# Designing a minibinder against a cytoplasmic protein

The site on this cytoplasmic protein posed a problem of mixed chemistry. One side was a helix with small nonpolar patches among arginines and lysines. The other was made of loops and strands that offered backbone hydrogen bonds, aromatic rings and further charges. The 88-residue minibinder had to fit the greasy surfaces while leaving the charged groups paired or solvated.

Target sequence: MAKIKIIEGQEIFVTNLGGCYSKPKANLEKWIVVKANGTSFYANPEGVEDRSPYKFSQKDFLHRSGFADDYKAYLTENEYWEMIERGKERVQLRKELKDTVDKMSLIELRKLKEVLFVTK

Starting binder: GPTYPISPELAAALIELKRVLRDEGSTDAEVDAAIRRALAAATSDDQVDALVQDLAGGNDAEVFEDIPDPTTKSRLLKGYDRYIEALN

Structure prediction before any mutation:
Amino acid sequence: MAKIKIIEGQEIFVTNLGGCYSKPKANLEKWIVVKANGTSFYANPEGVEDRSPYKFSQKDFLHRSGFADDYKAYLTENEYWEMIERGKERVQLRKELKDTVDKMSLIELRKLKEVLFVTK
Amino acid sequence: GPTYPISPELAAALIELKRVLRDEGSTDAEVDAAIRRALAAATSDDQVDALVQDLAGGNDAEVFEDIPDPTTKSRLLKGYDRYIEALN
């Protein structure tokens, strides 16, 4: 698999996924990669220089802590917002289809079942 | 407060799930077992939401497509929908 690796000096976009005692945040911040190798990269929020950086996996771009907040990095802001948009689309479609099915007669439900389930 | 209320059973299952997910040597079977243990401990929607938070990792719902048990898959997908709605 050809996978894009994050390298030192790169700008990335990071969202806070929450932790054991906190919920995810609907925000995205620019972070700067300060060190990277084949398995990991290390980054801080832009403008933050005097702290130990957060360690992320090159495999899935995640920072996983034991109890503190987790973070996910994206190569572009658009990748994050496209993920959110696909999730919203799924929620809306599920609601629309549920409402449609709720209004069906027995005859209509039988026809739908046959269309959806080729083998009984 | 506004944090997730977690039973001791769920807390233990989530700690183990995080360990298994971080370990590069874990098999698909080990990951599946850890997920099933956590879902068995997660008896409420809030507890399912805590599990989804750990599993989704900011990913699409497709991360749940390969789950073979339809009931488990449905519970996780409903939790994912709530996760997405909460980000609004």
């Amino acid at each position: 698999m050809a996978k894009i690796k994050i390298i030192e000096g790169q700008e990335i976009f990071v969202t806070n996924l929450g932790g054991c005692y906190s919920k995810p945040k609907a925000n995205l911040e620019k972070w700067i990669v300060v060190k990277a190798n084949g398995t990991s990269f290390y980054a801080n929020p832009e403008g933050v220089e005097d702290r130990s950086p957060y360690k992320f996996s090159q495999k899935d771009f995640l920072h996983r802590s034991g109890f503190a907040d987790d973070y996910k990095a994206y190569l572009t802001e658009n990748e994050y917002w496209e993920m959110i948009e696909r999730g919203k689309e799924r929620v809306q479609l599920r609601k629309e289809l549920k409402d449609t099915v709720d209004k069906m007669s027995l005859i209509e439900l039988r026809k739908l079942k046959e269309v959806l389930f080729v083998t009984k | 407060g506004p944090t997730y209320p977690i039973s001791p059973e769920l807390a233990a299952a989530l700690i183990e799930l995080k360990r298994v997910l971080r370990d590069e040597g874990s098999t698909d079977a080990e990951v599946d077992a850890a997920i099933r243990r956590a879902l068995a401990a997660a008896t409420s929607d809030d507890q399912v939401d805590a599990l989804v938070q750990d599993l989704a990792g900011g990913n699409d719902a497709e991360v749940f497509e390969d789950i073979p048990d339809p009931t488990t898959k449905s519970r996780l997908l409903k939790g994912y929908d709530r996760y997405i709605e909460a980000l609004n």

All structures and binding outcomes described here were computed, not measured. Each trial mutated the best binder so far, called the parent sequence, and was compared with it.

## Trial 1: L77E, K78R, E85Q

L77E, K78R and E85Q together were predicted to weaken binding. In the binder's helix 5, Leu77 had rested against target Arg90, Lys78 had grazed Arg94, and Glu85 had lain against Val91 while pairing with Lys95. The variant could not be placed reliably. Losing the salt bridge may have mattered, but the mutations could not be separated.

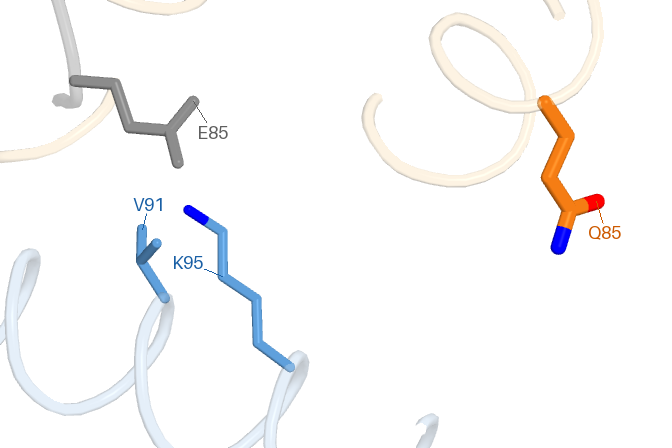
E85Q near target Val91 and Lys95, with the variant overlaid on the earlier pose; close-ups show the old side chain in gray, the new one in orange and target residues in blue. In every panel, a dashed line is a polar contact in that particular model; a bond that most other predictions lack is treated as absent in the text.

## Trial 2: E85D

E85D alone reduced predicted binding, and the binder's position became uncertain. Aspartate kept the negative charge but was one methylene shorter. Glutamate's length was probably needed to lie along target Val91 and still reach Lys95.

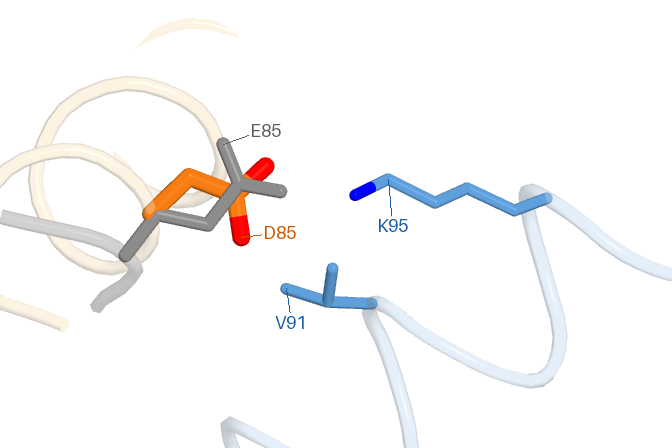
E85D, overlaid on the earlier pose, with target Val91 and Lys95.

## Trial 3: P2D, E85Q

With P2D and E85Q, predicted binding fell, and no dependable complex emerged. Binder Pro2, in a loop, had made no lasting contact. Glutamine preserved the length of Glu85 without its charge, which suggested that pairing with target Lys95 mattered, although P2D could have contributed. The starting binder remained the parent sequence.

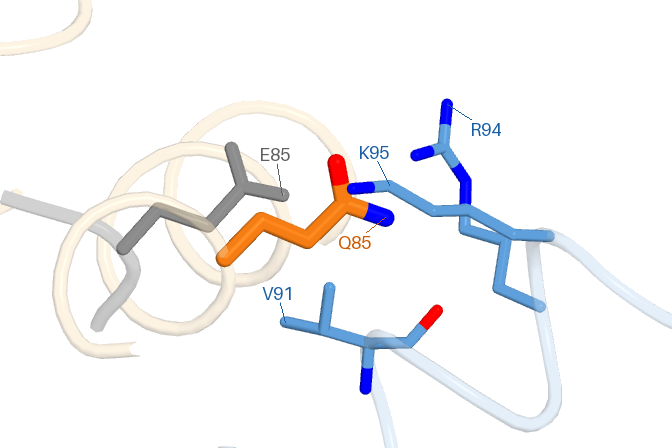
E85Q, overlaid on the earlier pose, with target Val91, Arg94 and Lys95.

## Trial 4: L21R, S44T, A56H

L21R, S44T and A56H were predicted to strengthen binding greatly, and all were carried forward. In helix 1, Leu21 had leaned on target Arg64, and its replacement brought a like charge close to that residue. Loop position 44 stayed out of contact, while His56 in helix 3 newly brushed target Leu17.

Binder Asp54 gained a salt bridge to Arg64, possibly offsetting the repulsion, though binder Tyr4, Arg22 and Asn59 lost contacts. No single mutation could be credited.

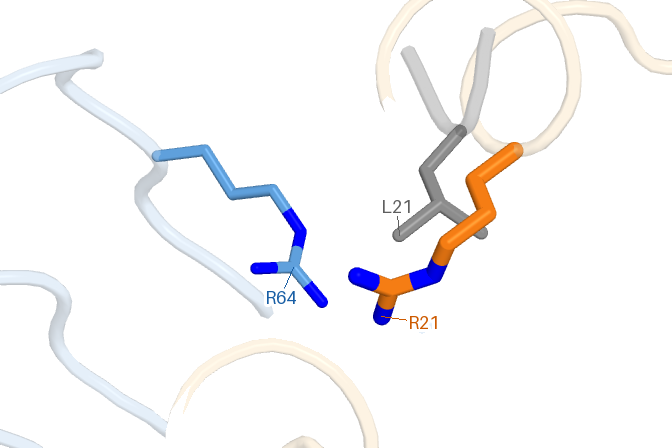
L21R beside target Arg64.

## Trial 5: L10F

Predicted binding improved with L10F, which joined the parent sequence. Neither side chain at this helix 1 position held a contact with the target. Elsewhere, binder Glu24 and Asp28 formed salt bridges with target Lys55 and Lys59, and the backbone of binder Gly57 hydrogen-bonded to target Lys72. The larger ring may have acted indirectly, by adjusting the binder's own packing.

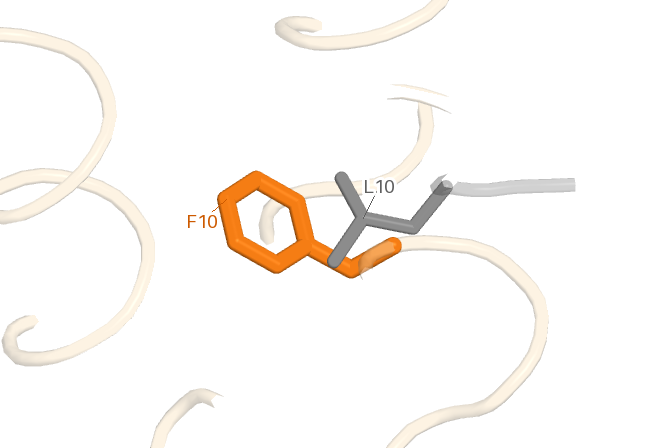
L10F, with no target residue near enough to draw.

## Trial 6: K78Q, D81Y

Combining K78Q and D81Y sharply reduced predicted binding. Binder Asp81 had formed salt bridges with target Arg90 and Arg94. Tyrosine lay against Val91 and Arg94 but could not balance those charges, a likely cost. Gln78 only skimmed Arg94, where lysine had made fuller contact. The binder also shifted, losing the salt bridges from its Glu24 and Asp28.

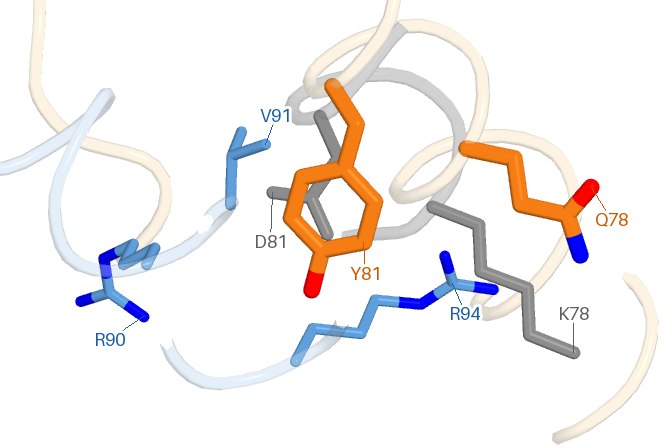
D81Y and K78Q with target Arg90, Val91 and Arg94.

## Trial 7: I15L, Q47D

The pair I15L and Q47D was predicted to strengthen binding, and both were kept. In helix 1, Ile15 had only just reached target Phe67, whereas leucine, which branches farther from the backbone, nestled against both Cys20 and Phe67. Position 47 in helix 3 remained out of contact.

Binder Tyr4 and Ile6 gained packing along the target loop from Tyr21 to Lys23, while the polar contacts acquired in trial 5 disappeared. Better nonpolar fit was a plausible explanation, although Q47D was not tested separately.

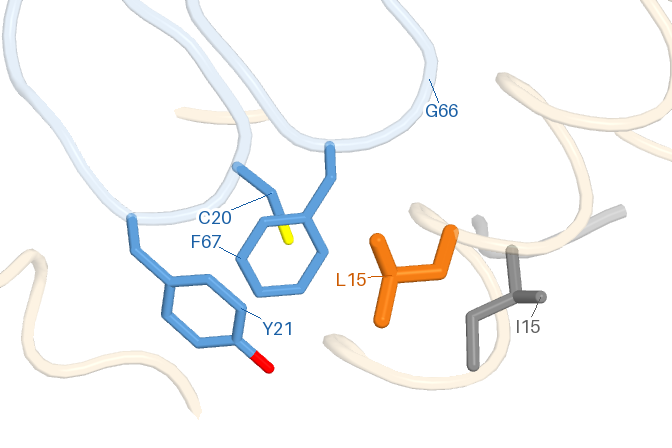
I15L with target Cys20, Tyr21, Gly66 and Phe67.

## Trial 8: A11L, E24L

A large drop in predicted binding followed A11L and E24L. Ala11 in helix 1 had sat at the edge of target Cys20 and Tyr21, yet the larger leucine held no contact. Loop position 24 had no stable partner before or after. Binder Tyr4 lost packing against target Ser22 and Lys23, and binder Leu14 left Cys20, perhaps because the added bulk disturbed the fit.

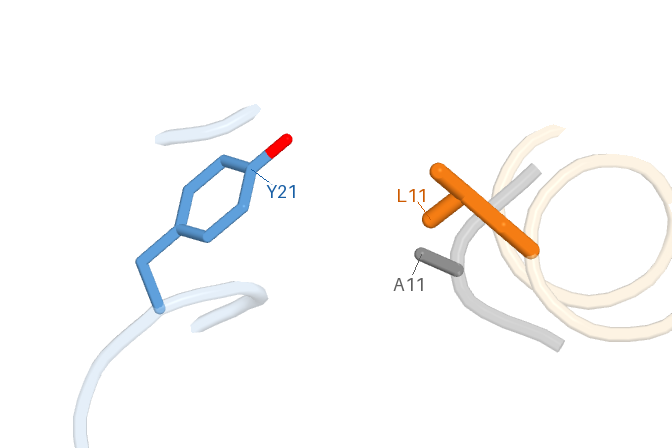
A11L near target Tyr21.

## Trial 9: Y4W, N59Y

Y4W with N59Y was predicted to weaken binding substantially. Binder Tyr4 had run along target Tyr21, Ser22 and Lys23, with a backbone-to-backbone hydrogen bond to Tyr21. Tryptophan instead engaged Cys20 and Tyr21, hydrogen-bonding to the Cys20 backbone. Binder Ile6, Leu14 and Leu15 all lost packing there, suggesting that the bigger ring displaced its neighbors. Loop residue Tyr59 kept asparagine's faint contact with target Met83 but not with Lys72.

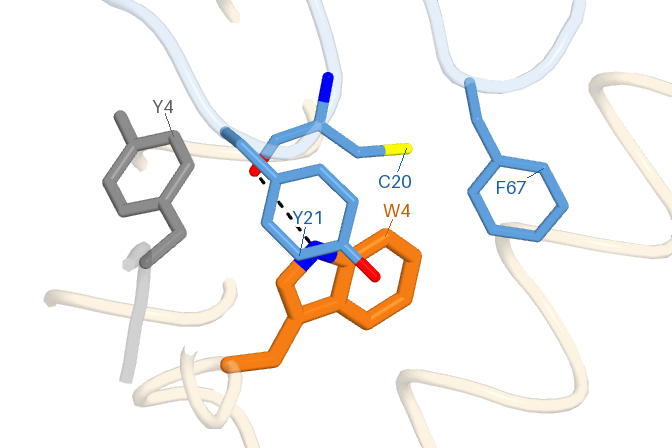
Y4W with target Cys20, Tyr21 and Phe67, the old binder overlaid on the new pose.

## Trial 10: E24L

On its own, E24L reduced predicted binding. Neither side chain touched the target consistently, so contacts did not explain the result. The loss was smaller than in trial 8, implying that A11L had added to the damage there.

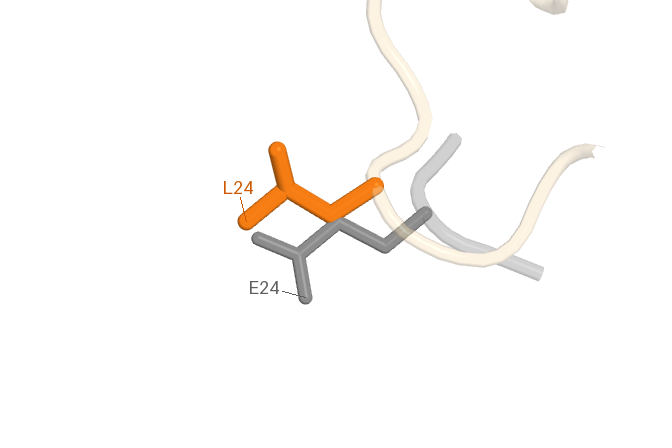
E24L, with no target residue within drawing range.

## Trial 11: L15A

L15A was predicted to weaken binding. Alanine lost leucine's contacts with target Cys20 and Phe67, and a new hydrogen bond from binder Arg22 to the target Ser65 backbone did not compensate. This supported a role for Leu15 in covering that nonpolar patch.

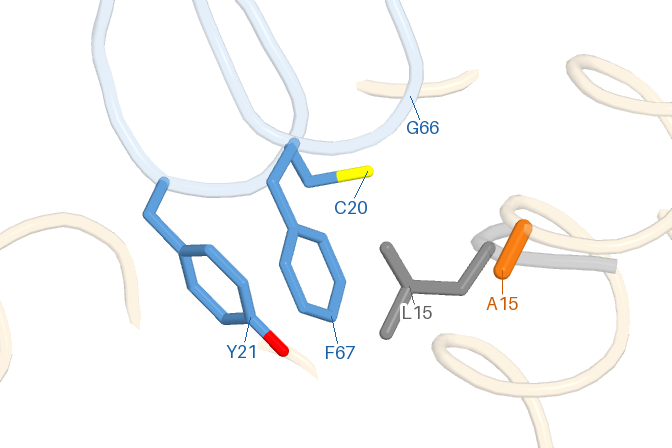
L15A with target Cys20, Tyr21, Gly66 and Phe67.

## Trial 12: G58E, E85V

Predicted binding was much reduced by G58E and E85V, and the variant had no trustworthy placement. The backbone of binder Gly58 had hydrogen-bonded to target Tyr74, and a side chain may have crowded or strained that loop. Valine at position 85 could not pair with target Lys95. Either change could have been responsible.

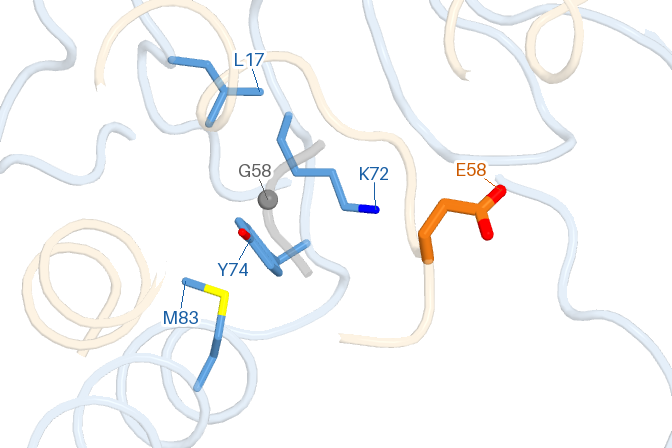
G58E, overlaid on the earlier pose, with target Leu17, Lys72, Tyr74 and Met83.

## Trial 13: D60E, N88D

D60E and N88D lowered predicted binding. In the binder's loops, Glu60 kept aspartate's salt bridge to target Arg86 and added packing against Met83 and Arg86. Asp88 turned a glancing contact with target Lys88 into a salt bridge. Binder Tyr4 lost contact with target Ser22, but the otherwise favorable-looking contacts did not account for the decline.

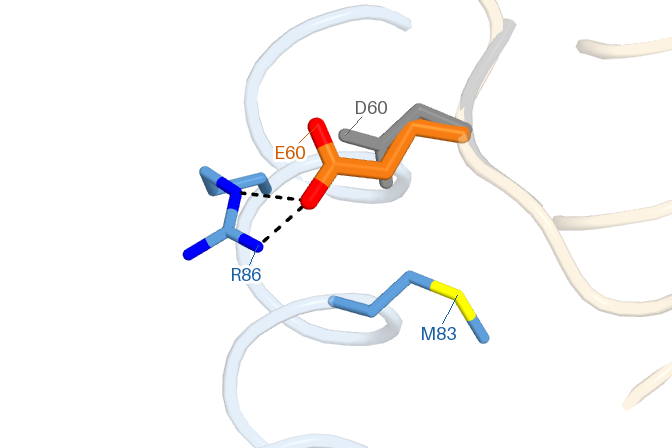
D60E with target Met83 and Arg86.

## Trial 14: D54W, H56T

Together, D54W and H56T were predicted to weaken binding markedly. Binder Asp54 had held target Arg64 through a salt bridge and a backbone hydrogen bond, despite lying near the like-charged Asp70. Tryptophan packed against and hydrogen-bonded to Asp70 but gave up Arg64. Thr56 lost histidine's light contact with target Leu17, and binder Gln53 lost its hydrogen bonds to the target backbone at Leu17 and Gly19. The indole probably disrupted this polar network.

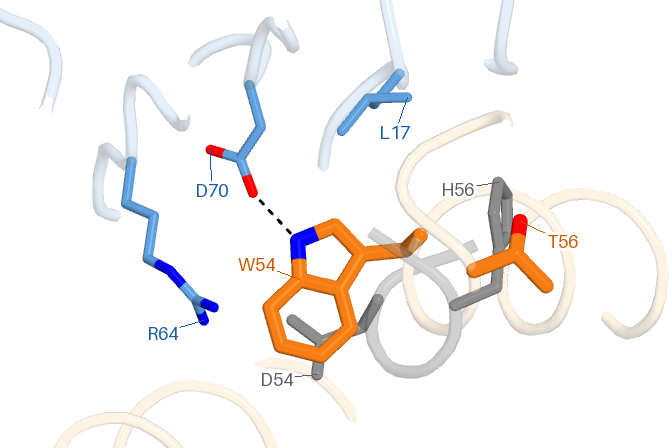
D54W and H56T with target Leu17, Arg64 and Asp70.

## Trial 15: A11L, E24L, V31I

A11L, E24L and V31I left predicted binding far below that of the parent sequence. Binder Leu11 again lacked alanine's light contacts, and position 31 in helix 2 stayed off the interface. The binder moved, bringing its Leu24 against target Pro24, while binder Tyr4 and Ile6 lost packing along the target loop. V31I thus did not rescue the pair from trial 8.

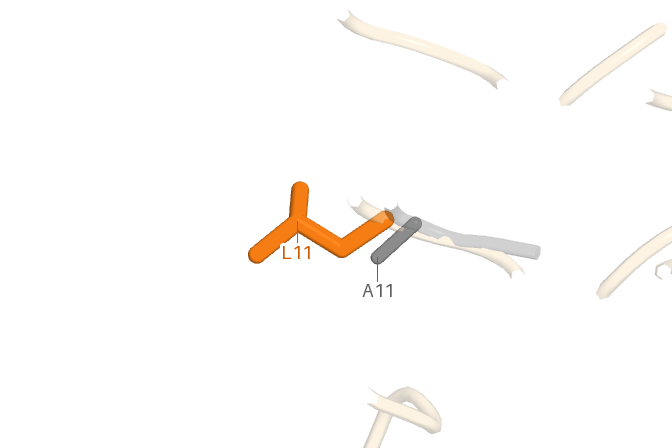
A11L, with the old binder overlaid on the new pose and no target residue close enough to draw.

## Trial 16: I84Q

I84Q greatly reduced predicted binding and left the binding mode unresolved. Binder Ile84 in helix 5 had fitted against target Gly87, Lys88 and Val91. Glycine leaves a shallow hollow on a helix, and a branched hydrocarbon probably filled this one better than a flexible polar amide could.

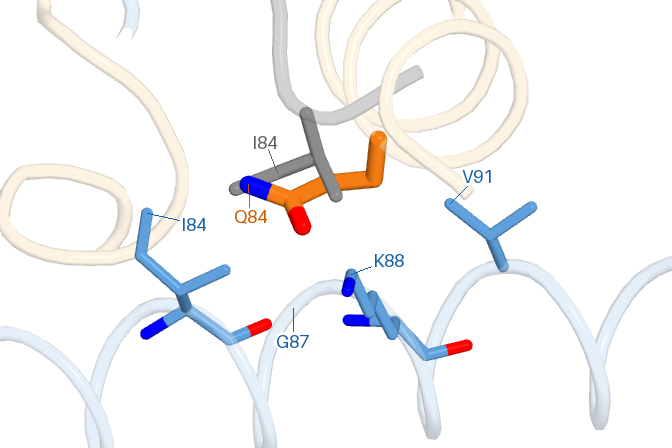
Binder mutation I84Q, overlaid on the earlier pose, with target Ile84, Gly87, Lys88 and Val91.

## Trial 17: Y4F, Q53F, D54W

Y4F, Q53F and D54W were predicted to weaken binding severely. Binder Phe4 kept most of tyrosine's contacts but lost target Ser22. In helix 3, Phe53 lay against target Lys23 and Pro24 but could not make glutamine's hydrogen bonds to Leu17 and Gly19. Trp54 hydrogen-bonded to target Asp70 and leaned on Arg64 without the salt bridge. As in trial 14, trading polar bonds for aromatic bulk appeared costly.

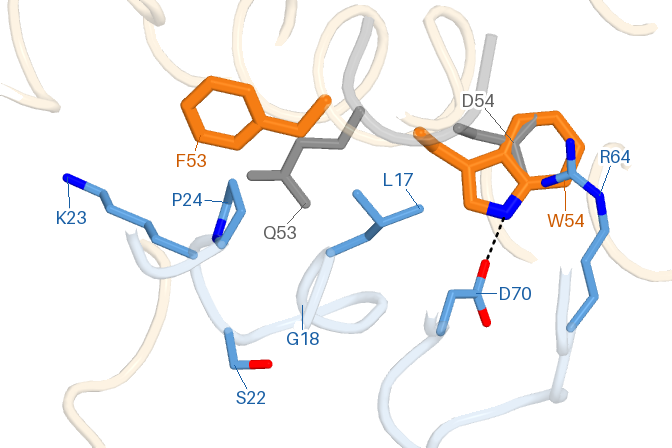
Q53F and D54W with target Leu17, Gly18, Ser22, Lys23, Pro24, Arg64 and Asp70.

## What the target wants from a binder

The best design came from trial 7 and carried L10F, I15L, L21R, S44T, Q47D and A56H. Its interface was modelled with confidence, and its predicted binding was far stronger than the starting binder's.

Final binder: GPTYPISPEFAAALLELKRVRRDEGSTDAEVDAAIRRALAAATTDDDVDALVQDLHGGNDAEVFEDIPDPTTKSRLLKGYDRYIEALN

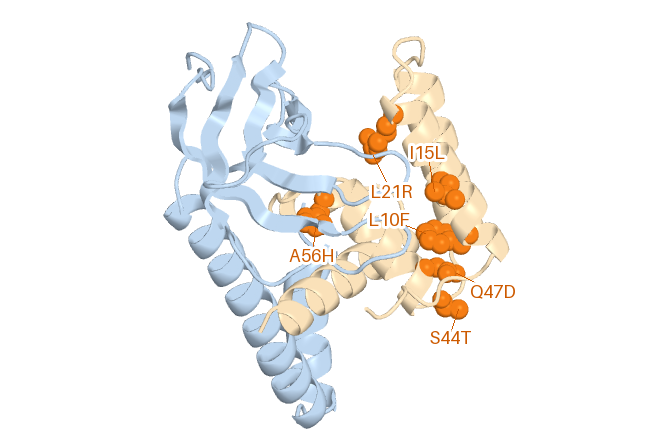
The final complex, with the target in pale blue, the binder in pale orange and side chains that differ from the start as orange spheres.

Along the target helix, the predictions favor a nonpolar residue flanked by acids. Binder Ile84 covered target Gly87 and Val91, Asp81 paired with Arg90 and Arg94, and Glu85 reached Lys95. The evidence was most direct for isoleucine at 84 and full-length glutamate at 85.

At the target loops, they favor leucine at binder position 15 against Cys20 and Phe67, tyrosine at 4 along Tyr21 to Lys23, and a small residue at 11. Between these regions, they favor binder Gln53 for hydrogen bonds to the target backbone, Asp54 for target Arg64, and Gly58 for target Tyr74, although these were changed only in combinations. Binder Phe10 and Glu24 were also preferred despite lacking direct contacts in the final model.

The predictions argue against removing the paired acids, making position 84 polar, or putting large aromatics at 4, 53, 54 or 81 in place of the residues above. Extra contacts, even a new salt bridge, did not guarantee better predicted binding.